The target was BcsD, a cellulose biosynthesis protein from Morganellaceae, and the binder was a 94-residue helical minibinder.

Target sequence: MTQAENKLRDIGKDIAQRYPLPDSENIQSLESHINQVLTLFKWGFVTISPAMSELLLVHCAWPHFSANEEEANWRAASASVLEGLYEGWLTHQGGNDKMHVHRQATDAKDAFIFRYANSSSDK

Starting binder sequence: SSEKIKELAREFYKKIKKEFKEKFPDIDEDQLEGAFLLLEFMLVAMEVLGGDWSDEKIDKFVDSMADIYFPEHKEEVKEKLKEFLKKVKEEKNQ

The target's site combined helices and loops. Its nonpolar side chains included Leu8, Ile11, Ile15, Phe41, Trp43, Trp62, Phe65, Trp74 and Val81, and its charged ones Asp14, Arg18, Lys42, Glu69 and Glu70. The binder faced it mainly with its second and third helices. All structures and binding changes here were computed, and none was confirmed by measurement.

## Round 1: A45M

What A45M did to predicted binding, relative to the starting design, was essentially nothing. In the binder's second helix, Ala45 had only grazed the target's Leu8 and Ala77. The longer methionine rested against target Trp74 and Ala77, while binder Gln31 lost its hydrogen bond to target Lys42. The starting design remained the running best.

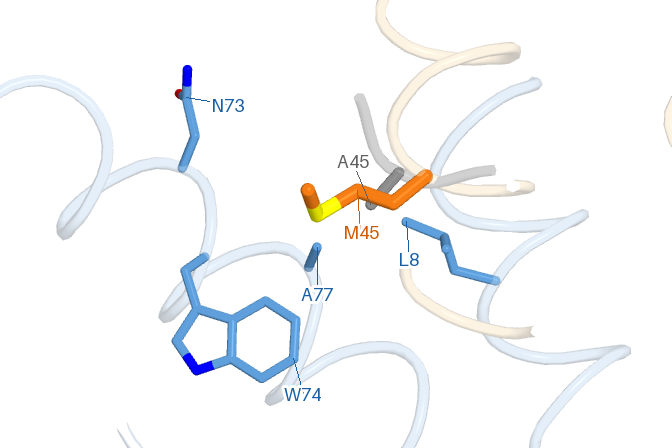
A45M is shown near target Leu8, Trp74 and Ala77, with the old side chain gray, the new one orange and target residues blue. These views use one predicted model apiece and draw its polar contacts as dashes; the text follows the consensus of the predictions, so the two can differ.

## Round 2: D30S

Were the binder to take on D30S, the predicted result would be no real change in binding. Aspartate and serine both lay against target Leu40 from the second helix, so this contact apparently needed no charge. The mutation was not kept.

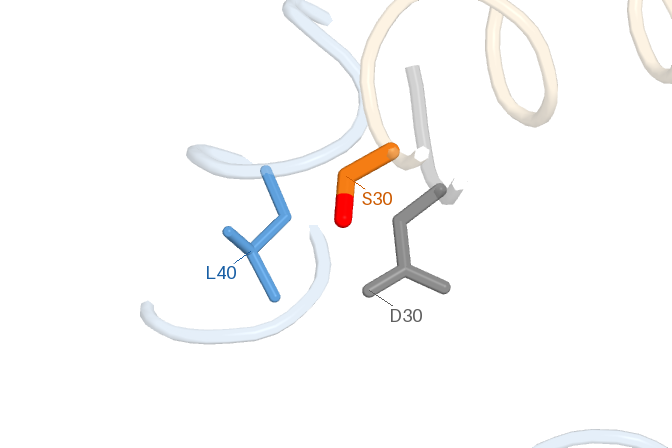
D30S is shown beside target Leu40.

## Round 3: L37E

The thing to know about L37E is that it left the modelled interaction about as strong as before. Binder Leu37, in the second helix, had packed against target Ile15, Phe41 and Trp43. Glutamate gave up Phe41 but formed a salt bridge with target Arg18 and a hydrogen bond to Tyr19. These polar gains may have merely offset the cost of putting a charge among nonpolar groups. Leucine stayed.

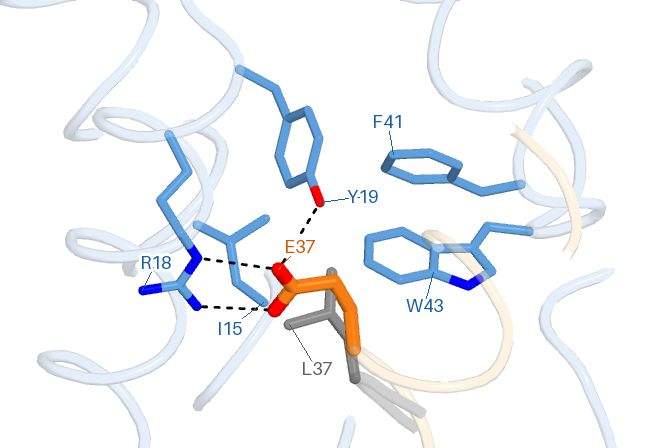
L37E is shown with target Ile15, Arg18, Tyr19, Phe41 and Trp43.

## Round 4: D30E and V48S

Looking at D30E with V48S, the computed verdict was neutral. Glutamate met target Leu40 as aspartate had, and farther along the second helix serine took over valine's contact with target Ala4. Neither contact seemed to demand a particular side chain, and the pair was set aside.

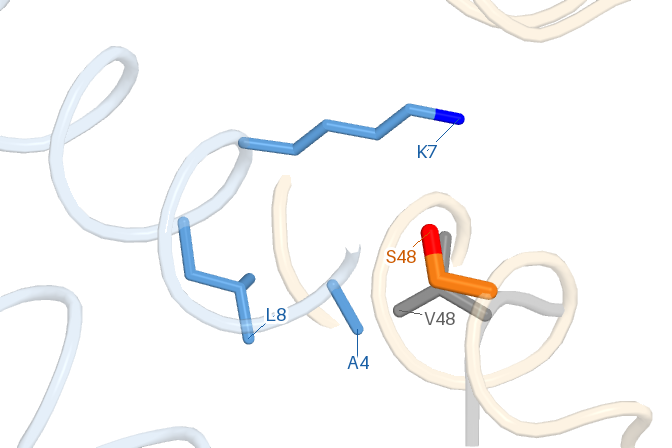
V48S is shown near target Ala4, Lys7 and Leu8.

## Round 5: L38I and M65W

For this binder, L38I with M65W was predicted to be binding-neutral. In the second helix, Ile38 retained leucine's contacts with target Trp43, Trp62 and Phe65, and exchanged Pro63 for Trp74. In the third, tryptophan leaned on target Phe65 just as methionine had, so its larger ring found no new partner. Neither was retained.

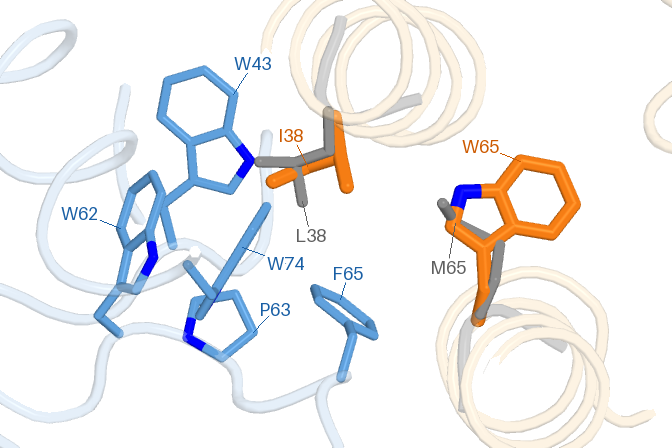
L38I and M65W are shown with target Trp43, Trp62, Pro63, Phe65 and Trp74.

## Round 6: M42F

M42F did essentially nothing to computed binding relative to the running best. Both side chains reached from the second helix to target Trp74. Aromatic rings can pack well together, but here a flexible nonpolar chain appeared to serve equally well, and methionine stayed.

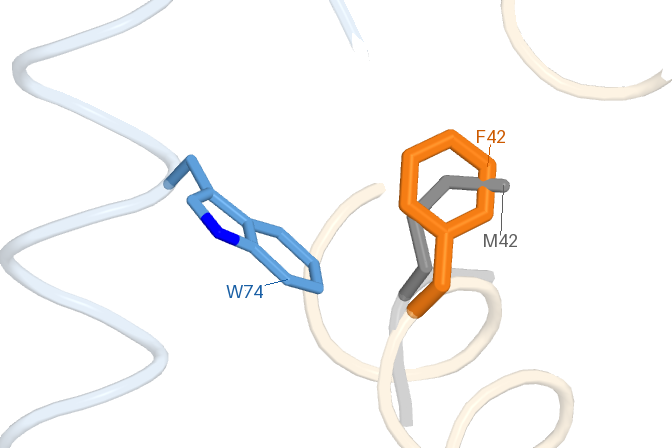
M42F is shown against target Trp74.

## Round 7: L37F

With L37F, the expected result was no appreciable change in binding. Phenylalanine preserved leucine's contacts and extended to target Arg18 and Tyr19, while the binder's own Phe41 picked up target Ile15 and Trp43. Touching more of the target did not translate into a predicted gain, and the mutation was dropped.

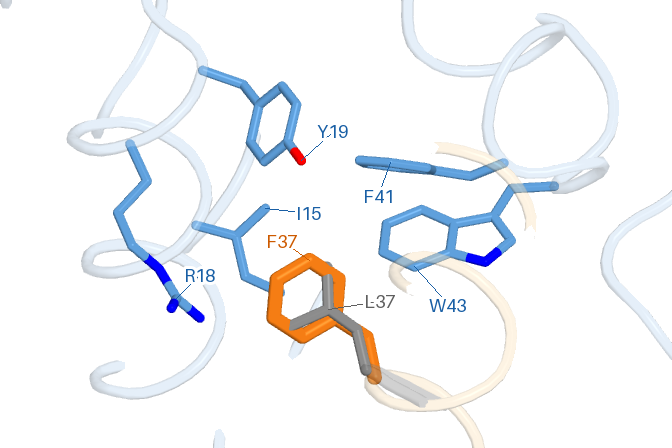
L37F is shown among target Ile15, Arg18, Tyr19, Phe41 and Trp43.

## Round 8: M65L

The thing to know about M65L is that it strengthened the predicted interaction. Methionine had packed against target Phe65, whereas leucine only brushed it, so the contacts did not explain the gain. Leucine favors helices and is less flexible than methionine, and it may have steadied the third helix. This variant became the running best.

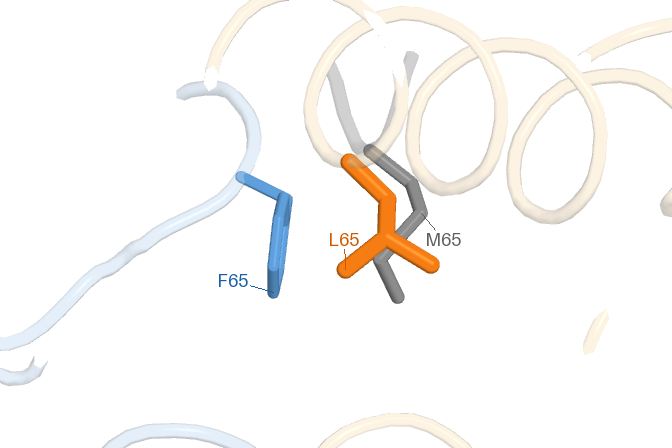
M65L is shown beside target Phe65.

## Round 9: K6R and D30N

For K6R with D30N, the predicted verdict was favorable. In the running best, Lys6 of the first helix had no lasting target contact, but arginine formed a salt bridge with target Asp14. Asn30 stayed against target Leu40, and binder Leu38 gained target Trp74. The salt bridge was a plausible contributor, given the earlier tolerance at position 30, but neither mutation was tested alone. Both were carried forward.

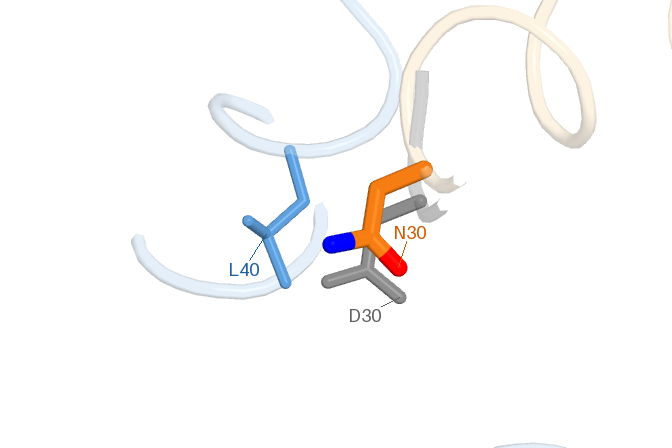
D30N is shown next to target Leu40.

## Round 10: E33Q and A45N

For this binder, E33Q with A45N was predicted to hinder binding. In the second helix, Glu33 had formed a salt bridge with target Arg18 and a hydrogen bond to Tyr19. Glutamine lost both, retaining only contact with target Phe41. Asn45 pressed against target Ala77, and binder Met42 lost target Trp74. The cost could have come from the missing polar bonds, from an amide in nonpolar surroundings, or from both. The pair was discarded.

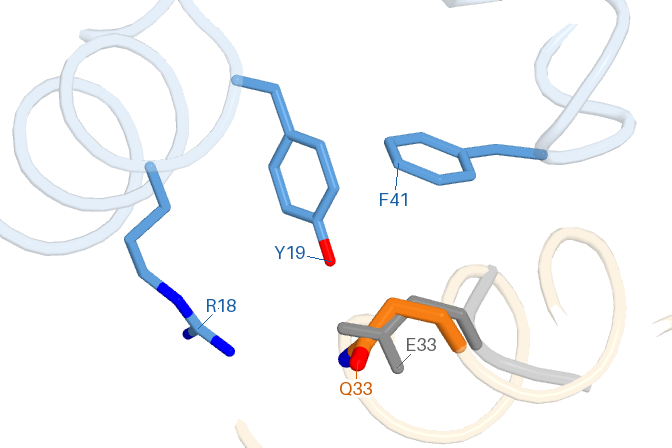
E33Q is shown with target Arg18, Tyr19 and Phe41.

## Round 11: R10Q

What R10Q did to modelled binding was next to nothing. Arg10, in the binder's first helix, had paired with target Asp14 but also sat near the positive Arg18. Glutamine made no stable target contact, so an attraction and a repulsion may have vanished together. Arginine stayed.

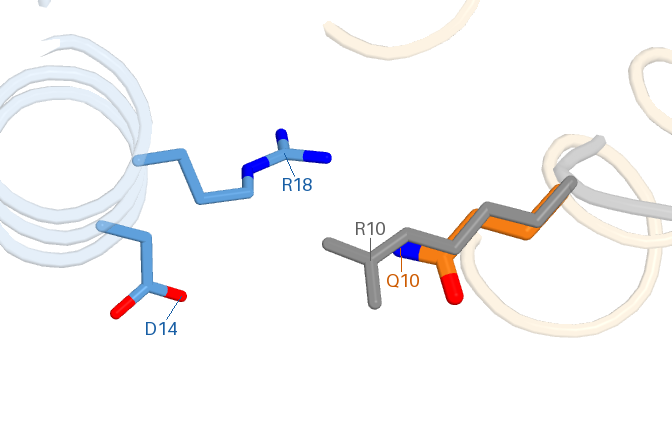
R10Q is shown near target Asp14 and Arg18.

## Round 12: F41I

When the binder took on F41I, the result was a large improvement in predicted binding. Its Phe41, midway along the second helix, had contacted target Leu8, Trp74, Ala77, Ser78 and Val81, and isoleucine retained only Trp74 and Val81. Binder Arg6 gained target Ile11, while the Gln31 hydrogen bond to target Lys42 and the Glu33 salt bridge to target Arg18 disappeared.

The contacts alone did not account for such a gain. Perhaps the ring had been too bulky for this nonpolar hollow, and a compact side chain let the helix seat better. This variant became the running best.

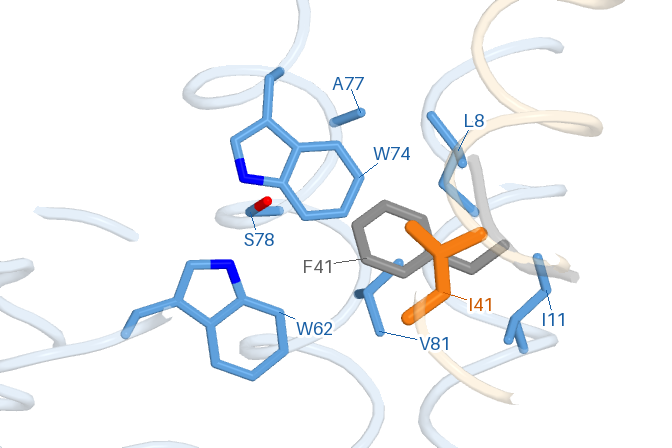
F41I is shown with target Leu8, Trp74, Ala77, Ser78 and Val81.

## Round 13: K60Q

The point about K60Q is that it left the predicted interaction much as it was. Lys60, in the third helix, had barely reached target Asn68, and glutamine only skimmed Phe65, Ser66 and Asn68. The position was probably too peripheral for its charge to matter, and the mutation was not adopted.

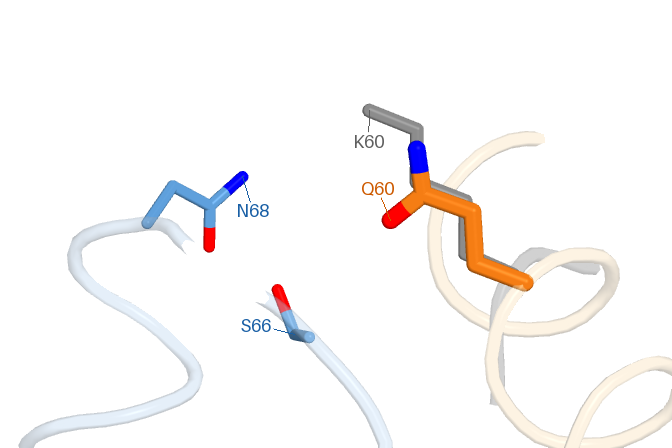
K60Q is shown near target Ser66 and Asn68.

## Round 14: I68L

Looking at I68L, the modelled verdict was neutral. This third-helix position hydrogen-bonded to target Lys42 through the backbone, and the bond survived the swap. Leucine added contact with target Pro63. Elsewhere, binder Glu33 regained its salt bridge with target Arg18 while binder Lys57 lost its own with target Glu70. Isoleucine stayed.

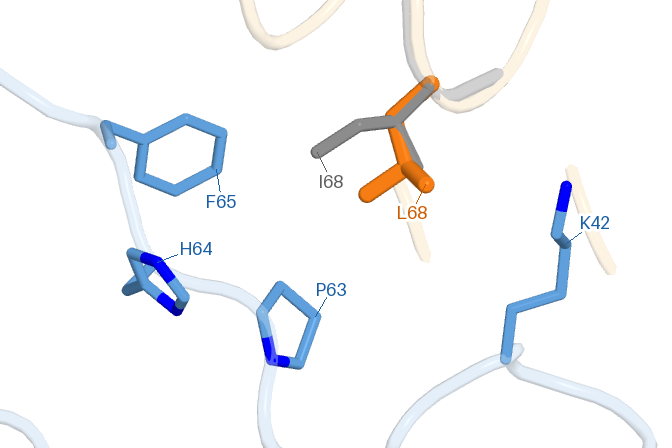
I68L is shown with target Lys42, Pro63 and Phe65.

## Round 15: L38I and I68F

L38I with I68F was computed to be binding-neutral. Ile38 held leucine's contacts and added target Phe65. Phe68 preserved the backbone bond and packed against target Lys42, Pro63 and Phe65. However, binder Gly34 lost its backbone hydrogen bond to target Trp43, which may have offset the extra packing. Neither mutation was kept.

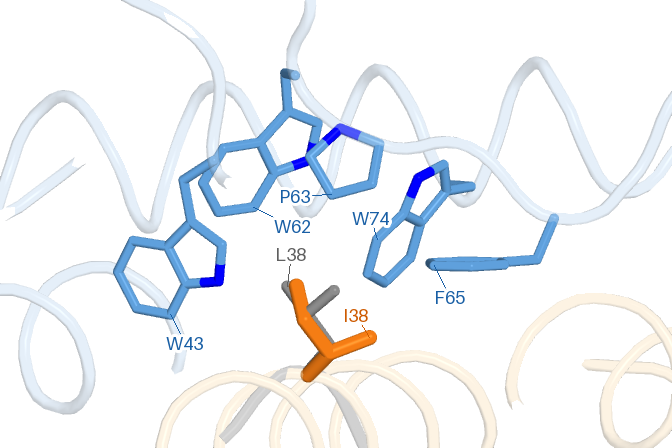
L38I is shown among target Trp43, Trp62, Pro63, Phe65 and Trp74.

## Round 16: E33Y and A45G

Relative to the running best, E33Y with A45G did very little to predicted binding. Tyr33 lay against target Tyr19 and Phe41 as glutamate had, but hydrogen-bonded to Arg18 in place of Tyr19. Gly45, like alanine, hardly met target Leu8 and Ala77. Binder Ile41 gained target Trp62 and Ala77, though glycine's poor helix propensity may have counted against this. The pair was left behind.

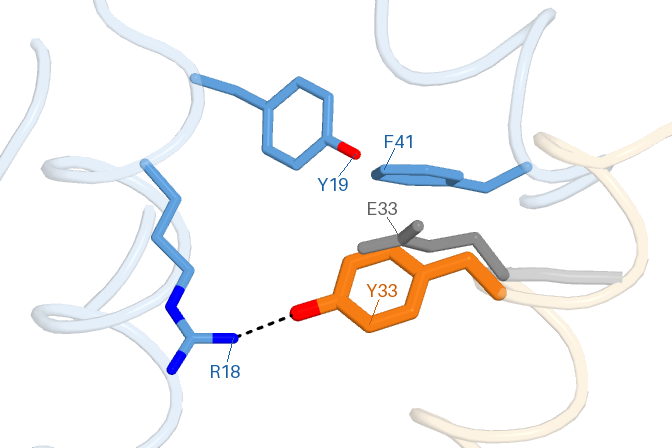
E33Y is shown beside target Arg18, Tyr19 and Phe41.

## Round 17: E33L

Were the binder to take on E33L, no notable change in binding would be expected. Leucine lost the hydrogen bond to target Tyr19 but still packed against Tyr19 and Phe41. Packing on both rings may therefore have mattered more than polar bonding, since the glutamine of round 10 had lost Tyr19 altogether. Glutamate stayed.

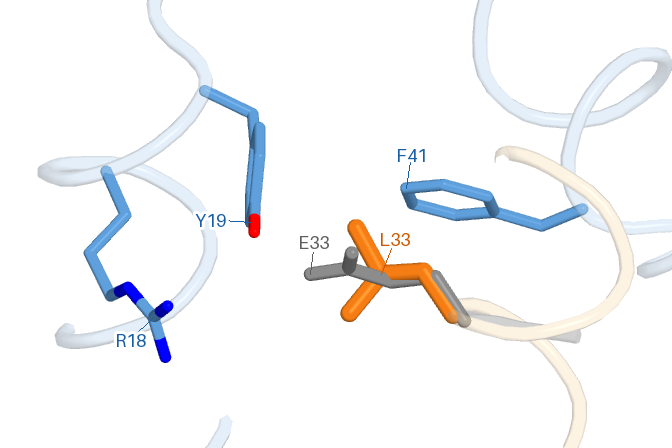
E33L is shown with target Arg18, Tyr19 and Phe41.

## What the target wanted

The best design overall came from round 12 and carried K6R, D30N, F41I and M65L. It was predicted to bind far better than the starting design, with a confidently modelled interface.

Final binder sequence: SSEKIRELAREFYKKIKKEFKEKFPDIDENQLEGAFLLLEIMLVAMEVLGGDWSDEKIDKFVDSLADIYFPEHKEEVKEKLKEFLKKVKEEKNQ

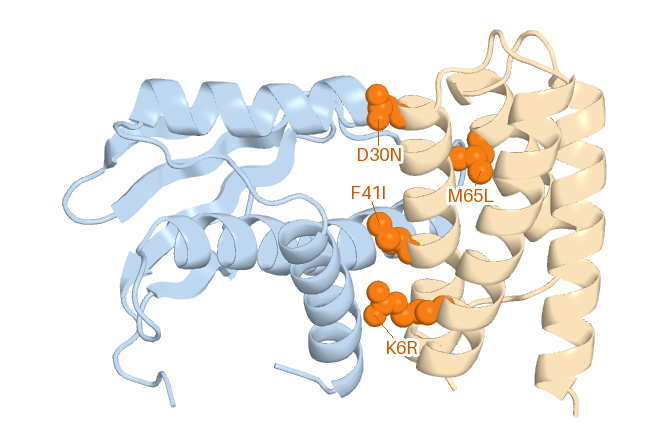
The final complex is shown with the target pale blue, the binder pale orange and the side chains that differ from the start as orange spheres.

The predictions favored a nonpolar second helix with compact isoleucine, rather than phenylalanine, at binder position 41, facing target Trp74 and Val81. Around it, binder Leu37, Leu38, Met42 and Val44 covered target Ile11, Ile15, Phe41, Trp43, Trp62 and Trp74. On the third helix, leucine was preferred to methionine at position 65, joining Phe61 and Ser64 against target Phe65.

Polar contacts completed the modelled interface. Binder Arg6, favored together with Asn30, paired with target Asp14, and binder Lys57 with target Glu69 and Glu70. Binder Gly34, Ile68 and Tyr69 made backbone-mediated hydrogen bonds to the target's Phe41 to Trp43 stretch. Position 33 accepted glutamate, leucine or, alongside Gly45, tyrosine, all of which packed against target Tyr19 and Phe41.

The predictions argued against combining Gln33 with Asn45, and against adding bulk simply to touch more of the target: larger side chains at binder positions 37, 42, 45, 65 and 68 brought no computed gain, while a smaller one at 41 brought the largest.